# Nanobody design against an AbiEi antitoxin domain

The target is the AbiEi antitoxin C-terminal domain-containing protein from Candidatus Dojkabacteria.

Target sequence: MKYIDIQNNLRNLGVFTLNDIRMLDPDFREPALNDWLNNGWIKRIRRFWYADSSFNPEGYDYFFIANKIYSPSYISLESALSHYGFIPETTLQITSVSTRKTNLFDTQFGVFSYQSIKNNLYFGYEVIENNDRPFTLATPEKAILDYLYLHSEITGIEDLKGLRFNREIINSVVGKEKFNTYLNQFDNLELNNRYNILQEYLNA

Starting nanobody, numbered sequentially along the chain: EVQLVESGGGLVQAGESLRLSCAASGSVSGPFPPGWYRQPPGKQREGVAAIISEDTIWYAESVKGRFAISKANAKNTVYLQMNSLRPEDTAVYYCKVKQALFGYWGQGTQVTVSS

Predicted starting complex, target first:
């Protein structure tokens, strides 16, 4: 099967793997993938992940890419905090949480980072519709809690200043029922200590 | 790229209502959480209302109970219903939306409330 015969199907996926190609052509031979790369018909995102040469991600396509190229994962931390307006716009690094090893990919579409979290703490996220390119995103509550949990350097108010939290907006979420439910699910003393530091910062 | 166009501003008397609209166009997709901000004469821009998530809406204390933010996803349009307007609500009103990594601002619409 020639690339032109399946090009539209692969374009509809946005990003794809060898297995995605084999769903369309079960007899597809991997050496042909190198021919497609050399001809400039597809481009490599990272090891094992490709896109059609016309792929041009915009907006939430970047969150979609993040979820696809290192799975399971959900957008959290600075990217989610910024998305919800708790902190200012961040750099072009897209931050995620995963049950896999902590990792980072520097790609032509930006930097994608993943922080490891225990399996029993992999909760509090939702699948978000985005045309044919859905993505998984922490809830506002979980984005805050993931940040506090994974940032053991937070030992006092001074360690929070650099984030420039929007106190009014973050206070609309912190301490509410859903937030407290998730906080209790962590069942973690160090997280509770960092939450106390955050509360002190927000009330100062 | 996203473009925002505000409308619905104008001159009104104290106690009256206005409804501001903000139409988003271009590469609009996903949740794109919206907010309204205002800049009173001679003062810094301040937040008015924001849809943080499906379950959570924030309002500034000065407008709580009088203003309501809403969103019509089918039209990619954000609204600010402003009731019981006061002279201190006089400002240029801006809408802002987030789309993943980027924030986008409208050009602003003037609201003037006379006594």
């Amino acid at each position: 099967m020639k690339y032109i015969d399946i090009q539209n199907n692969l374009r509809n996926l946005g990003v794809f793997t060898l297995n995605d190609i084999r769903m369309l052509d079960p007899d597809f031979r991997e050496p042909a993938l190198n021919d497609w790369l050399n001809n400039g018909w597809i481009k490599r995102i990272r090891r094992f992940w490709y896109a059609d040469s016309s792929f041009n991600p915009e907006g939430y396509d970047y969150f979609f890419i993040a979820n696809k190229i290192y799975s399971p994962s959900y957008i959290s931390l600075e990217s989610a905090l910024s998305h919800y307006g708790f902190i200012p716009e961040t750099t072009l690094q897209i931050t995620s949480v995963s049950t896999r090893k902590t990792n980072l990919f520097d790609t032509q579409f930006g930097v994608f980072s993943y922080q490891s979290i225990k399996n029993n703490l992999y909760f509090g996220y939702e699948v978000i519709e985005n045309n044919d390119r859905p993505f998984t995103l922490a809830t506002p509550e979980k984005a805050i809690l993931d940040y506090l949990y994974l940032h053991s350097e937070i030992t006092g108010i001074e360690d929070l200043k650099g984030l420039r939290f929007n106190r009014e907006i973050i206070n609309s979420v912190v301490g509410k029922e859903k937030f407290n439910t998730y906080l209790n699910q962590f069942d973690n003393l160090e997280l509770n200590n960092r939450y106390n530091i955050l509360q002190e910062y927000l009330n100062a | 790229e996203v473009q925002l166009v505000e409308s619905g501003g104008g001159l009104v008397q104290a106690g009256e209502s206005l409804r501001l609209s903000c139409a988003a166009s271009g590469s609009v997709s996903g949740p794109f959480p919206p907010g309204w901000y205002r800049q009173p004469p001679g003062k810094q821009r301040e937040g008015v209302a924001a849809i943080i998530s499906e379950d959570t809406i924030w309002y500034a204390e000065s407008v709580k109970g009088r203003f309501a933010i809403s969103k019509a996803n089918a039209k990619n349009t954000v609204y600010l219903q402003m009731n019981s307007l006061r002279p201190e609500d006089t400002a240029v009103y801006y809408c802002k939306v987030k789309q993943a990594l980027f924030g986008y601002w409208g050009q602003g619409t003037q609201v003037t409330v006379s006594s």

All structures here, and all gains, losses and ties in binding, are computed rather than measured.

## 1. K96→A

In the starting design, our first baseline, K96 of CDR3 forms a salt bridge with E89 in a target loop. The K96→A variant is predicted to bind far more weakly, so the baseline stands. Alanine makes no lasting contact with the target. The likely cost is the loss of a positive partner for the glutamate.

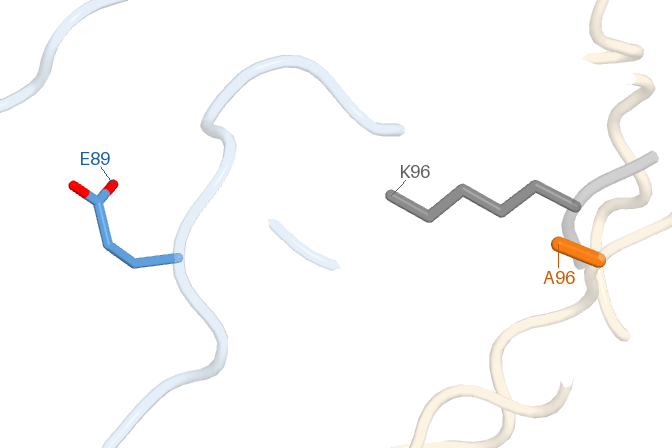
K96→A beside target E89, with the old side chain gray, the new one orange and target residues blue. In every panel, a dashed line is a polar contact in that particular model; the description keeps to bonds found in a majority of the models.

## 2. P31→G

P31 of CDR1 rests against the target's Y60, I128 and F135. The predicted affinity of P31→G comes out behind the baseline, and proline stays. Glycine loses these contacts, and the binder's S29 loses its hydrogen bond to target N130. Proline probably both supplies a nonpolar surface and stiffens the loop, holding its neighbors in place.

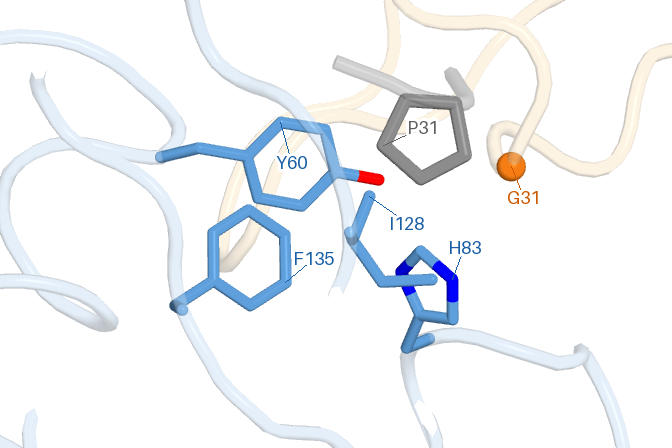
P31→G with target Y60, H83, I128 and F135.

## 3. S29→W

S29, also in CDR1, hydrogen-bonds to the target's N130. Given S29→W, the variant is expected to fall far short of the baseline, and is set aside. Tryptophan lies against target N130 and N131, but the hydrogen bond is gone. A bulky ring seems a poor substitute for a small hydroxyl beside this polar loop.

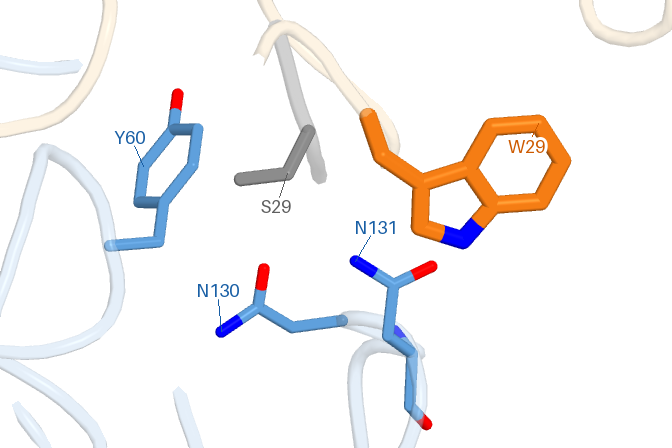
S29→W with target Y60, N130 and N131.

## 4. L101→I

L101 of CDR3 touches the target's L92 and I94. The L101→I variant is predicted to bind more avidly and becomes the baseline. Isoleucine keeps the contact with I94 and exchanges L92 for the target's helical F63 and S79. Nearby, the binder's A100 gains a backbone hydrogen bond to target H83, and F102 meets target G59. Branching closer to the backbone appears to suit this largely hydrophobic site and to seat the surrounding loop better.

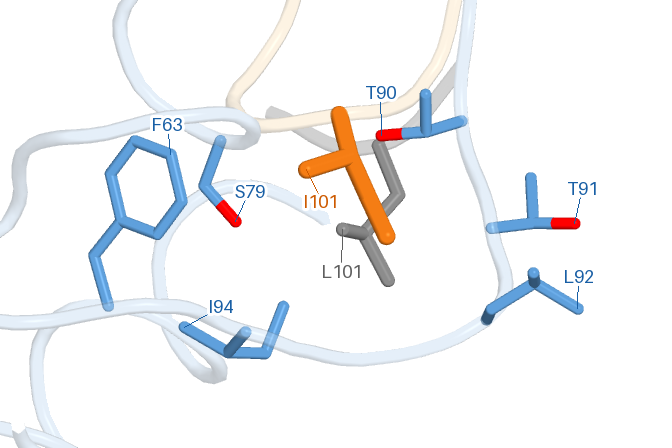
L101→I with target F63, S79, T90, T91, L92 and I94.

## 5. I52→V/W58→L/A100→N/F102→I

In CDR2, I52 sits among the target's Y84, F86, P140 and I169, while W58 covers E168, I169 and S172. In CDR3, A100 touches target G59, Y60 and F63 and bonds through its backbone to H83, while F102 meets G59 and Y62.

This variant is predicted to bind far more weakly than the baseline, which is kept. No reliable binding arrangement emerges. Shrinking several nonpolar side chains while adding a polar one may undermine both loops, but no single change can be blamed.

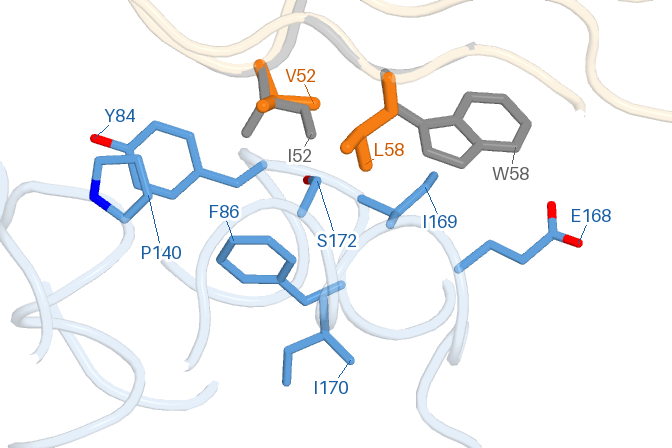
I52→V/W58→L, laid onto the earlier design's pose, near target Y84, F86, P140, E168, I169 and S172.

## 6. Q99→F

Q99 of CDR3 leans against the target's Y60. The computed affinity of Q99→F trails the baseline, so glutamine remains. Phenylalanine still touches Y60, but the binder's K98 loses a salt bridge it makes with target E89 in the baseline. The ring finds no new partner and may disturb the adjoining lysine.

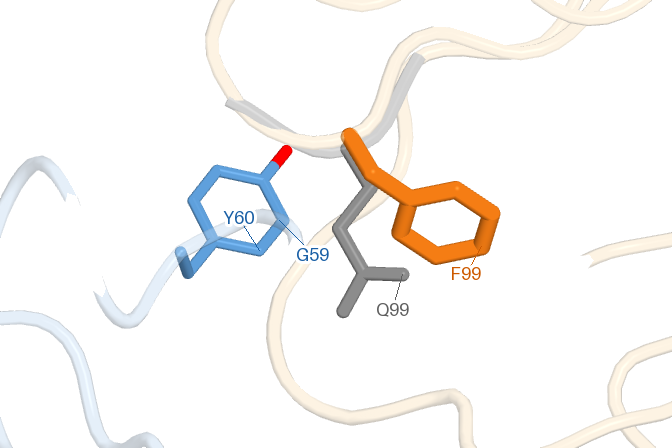
Q99→F with target G59 and Y60.

## 7. F102→Q

F102 of CDR3 lies against the target's G59 and Y62. With F102→Q, the variant is expected to fall short of the baseline, and is dropped. Glutamine holds no stable contact, and the binder's I101 loses touch with target I94. The flat aromatic ring probably fits this surface better than a flexible amide does, and steadies its neighbor too.

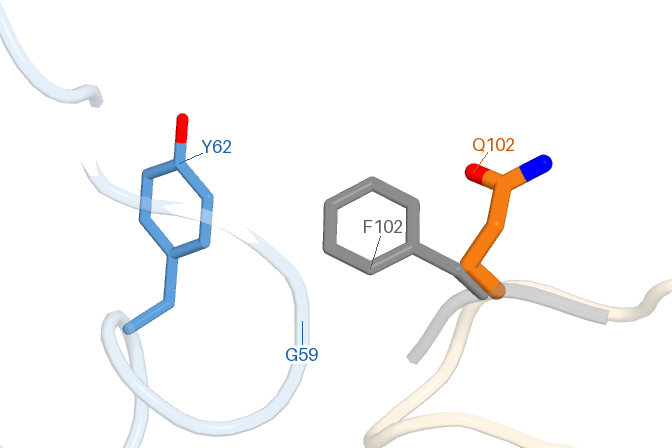
F102→Q with target G59 and Y62.

## 8. P31→K/S53→K/D55→N/G103→D

The binder's P31 touches target Y60 and I128, and its S53 touches P140. D55 of CDR2 forms a salt bridge with target K178, and the backbone of G103 in CDR3 hydrogen-bonds to target E89.

The variant is expected to bind much less avidly than the baseline and is not kept. It cannot be placed on the target with confidence. Lysines beside nonpolar residues, a removed charge pair and an aspartate near E89 are all plausible liabilities, though their effects cannot be separated.

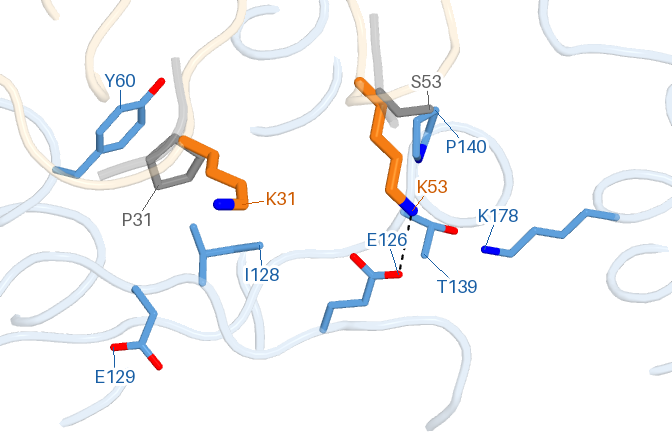
P31→K/S53→K near target Y60, E126, I128, E129, T139, P140 and K178.

## 9. T56→I

T56 of CDR2 touches the target's S172. The T56→I variant is predicted to bind more tightly and takes over as the baseline. Isoleucine reaches P140 and V173, both in target helices, while the salt bridge between binder D55 and target K178 disappears. The added hydrophobic contact seems to outweigh that loss.

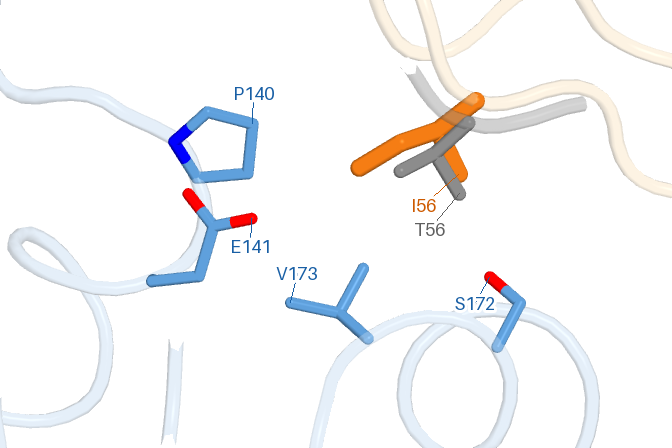
T56→I with target P140, E141, S172 and V173.

## 10. S27→H

S27 of CDR1 hydrogen-bonds to the target's E58. In predicted affinity, S27→H comes out about even with the baseline, so serine is retained. Histidine preserves the bond and also rests against E58, while the binder's K98 gains contact with target H83. Either side chain can apparently satisfy the glutamate, and the extra contacts bring no clear benefit.

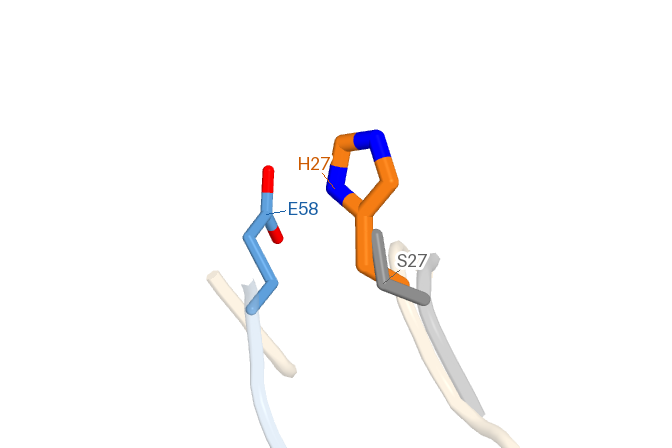
S27→H with target E58.

## 11. W58→N

W58 of CDR2 lies across E168 and I169 on a target helix. Given W58→N, the variant is expected to bind less well than the baseline, and tryptophan stays. Asparagine hydrogen-bonds to the backbone of E168 but gives up the packing. That bond probably cannot replace the broad surface buried by the indole ring.

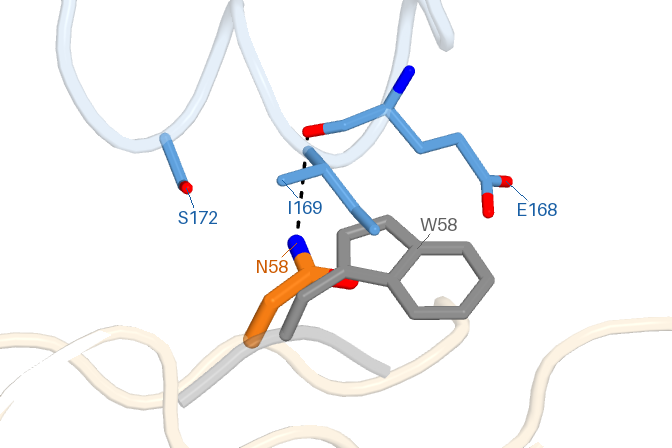
W58→N with target E168, I169 and S172.

## 12. I101→P

The binder's I101 sits against target F63, S79 and I94. The I101→P variant is predicted to bind far less avidly than the baseline, and is discarded. Proline only grazes target T90 and L92. The binder's F102 loses G59 and Y62, and its F32 loses a backbone hydrogen bond to Y60.

New backbone bonds, from binder G30 to target N130 and from K98 to Y60, do not compensate, nor does contact between binder P31 and target F135. Proline probably fails to fill the site and distorts CDR3.

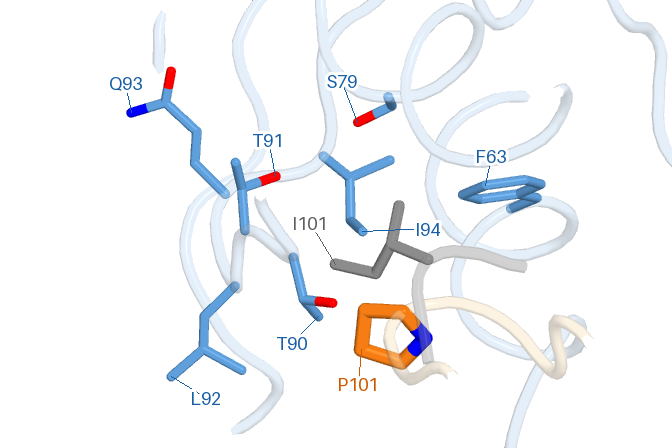
I101→P with target F63, S79, T90, L92 and I94.

## 13. S29→N/G30→F/P31→R/I56→L

In CDR1, S29 hydrogen-bonds to target N130, G30 brushes Y60, E129 and N130, and P31 touches Y60 and I128. In CDR2, I56 meets target P140 and V173.

The variant is predicted to bind far more weakly, leaving the baseline in place. The modelling yields no dependable complex. Replacing a compact serine-glycine-proline stretch with larger residues may reshape CDR1, but the result says little about leucine at 56 alone.

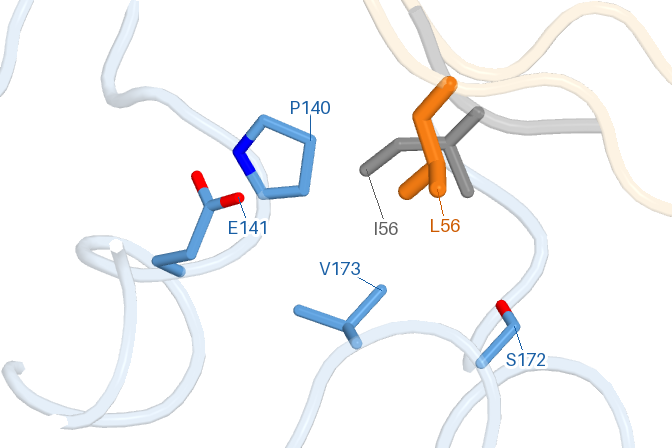
I56→L with target P140, E141, S172 and V173.

## 14. I101→L

This change restores the starting residue where the binder's I101 touches target F63, S79 and I94. Its computed affinity comes out behind the baseline, so isoleucine is kept. Leucine returns to L92 and I94, leaving F63 and S79. The binder's K98 gains contact with target H83 and a backbone bond to Y60, and A100 meets G59, yet these do not make up the difference. Since the isomers are similarly hydrophobic, shape is the likely deciding factor.

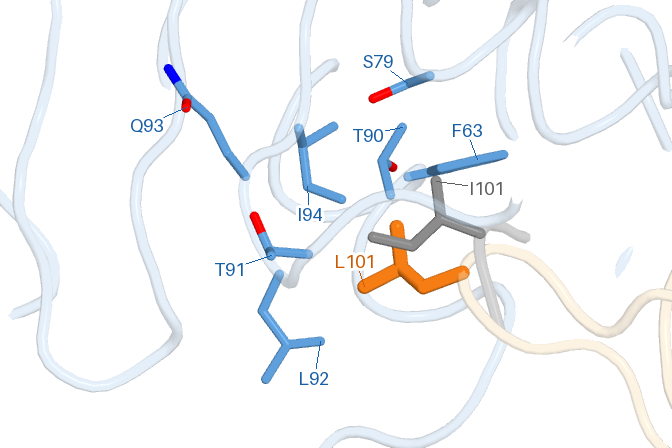
I101→L with target F63, S79, T90, L92 and I94.

## 15. V28→I/F32→Y/S53→T/K98→M

The binder's V28 has no persistent target contact, F32 bonds through its backbone to target Y60, and S53 touches P140. K98 hydrogen-bonds to the side chain and backbone of target S82 and lies against E89, forming a salt bridge.

Given these changes, the variant is expected to surpass the baseline, and all four are carried forward. I28 still makes no lasting contact, while Y32 and T53 keep their predecessors' partners. M98 trades the lysine's interactions for packing against target H83, and the binder's G103 regains its backbone bond to E89. Methionine may be easier to bury here than a charge, but no variant isolates its contribution.

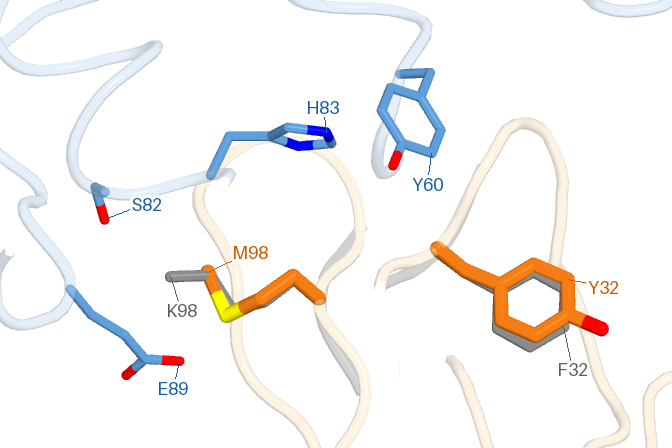
K98→M/F32→Y with target Y60, S82, H83 and E89.

## 16. S27→G/T53→W/F102→L/G103→L

The binder's S27 hydrogen-bonds to target E58, T53 touches P140, F102 meets G59 and Y62, and G103 bonds through its backbone to E89.

This variant is expected to bind much less avidly than the baseline and is not adopted. No convincing docked structure is found. Crowding at 53 or 103 could contribute, as could losing the hydroxyl at 27 or the ring at 102, but the cause remains unresolved.

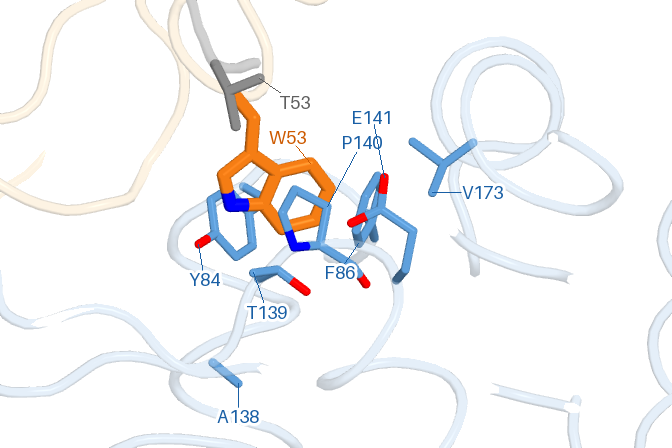
T53→W, laid onto the earlier design's pose, near target Y84, F86, P140, E141 and V173.

## The best design and what the target favors

The best design is variant 15, carrying V28→I/F32→Y/S53→T/T56→I/K98→M/L101→I. Its interface is modelled with confidence, and it is predicted to bind far better than the starting nanobody.

Final sequence: EVQLVESGGGLVQAGESLRLSCAASGSISGPYPPGWYRQPPGKQREGVAAIITEDIIWYAESVKGRFAISKANAKNTVYLQMNSLRPEDTAVYYCKVMQAIFGYWGQGTQVTVSS

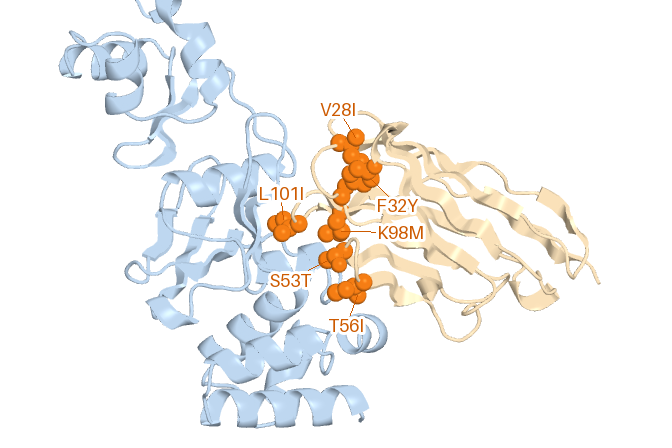
The final complex, with the target pale blue, the binder pale orange and side chains that differ from the start as orange spheres.

The predictions favor well-fitted hydrophobic side chains supported by polar contacts. In CDR3, they prefer isoleucine at 101, against target F63, S79 and I94, and an aromatic ring at 102, against G59 and Y62. In CDR2, they favor isoleucine at 56, beside target P140 and V173, and tryptophan at 58, over E168 and I169. The binder's I52 also sits in a hydrophobic cluster, though it is never changed alone.

In CDR1, the predictions favor proline at 31, a small hydrogen-bonding residue at 29 for target N130, and either serine or histidine at 27 for E58. Lysine at 96 is worth keeping, although its salt bridge to target E89 is not evident in the final model. Methionine at 98 is supported only as part of a combination.

The predictions disfavor large rings at binder positions 29 and 99, glycine at 31, proline at 101, and polar amides in place of the aromatics at 58 and 102. They also argue against altering several contact residues at once without preserving their size and character.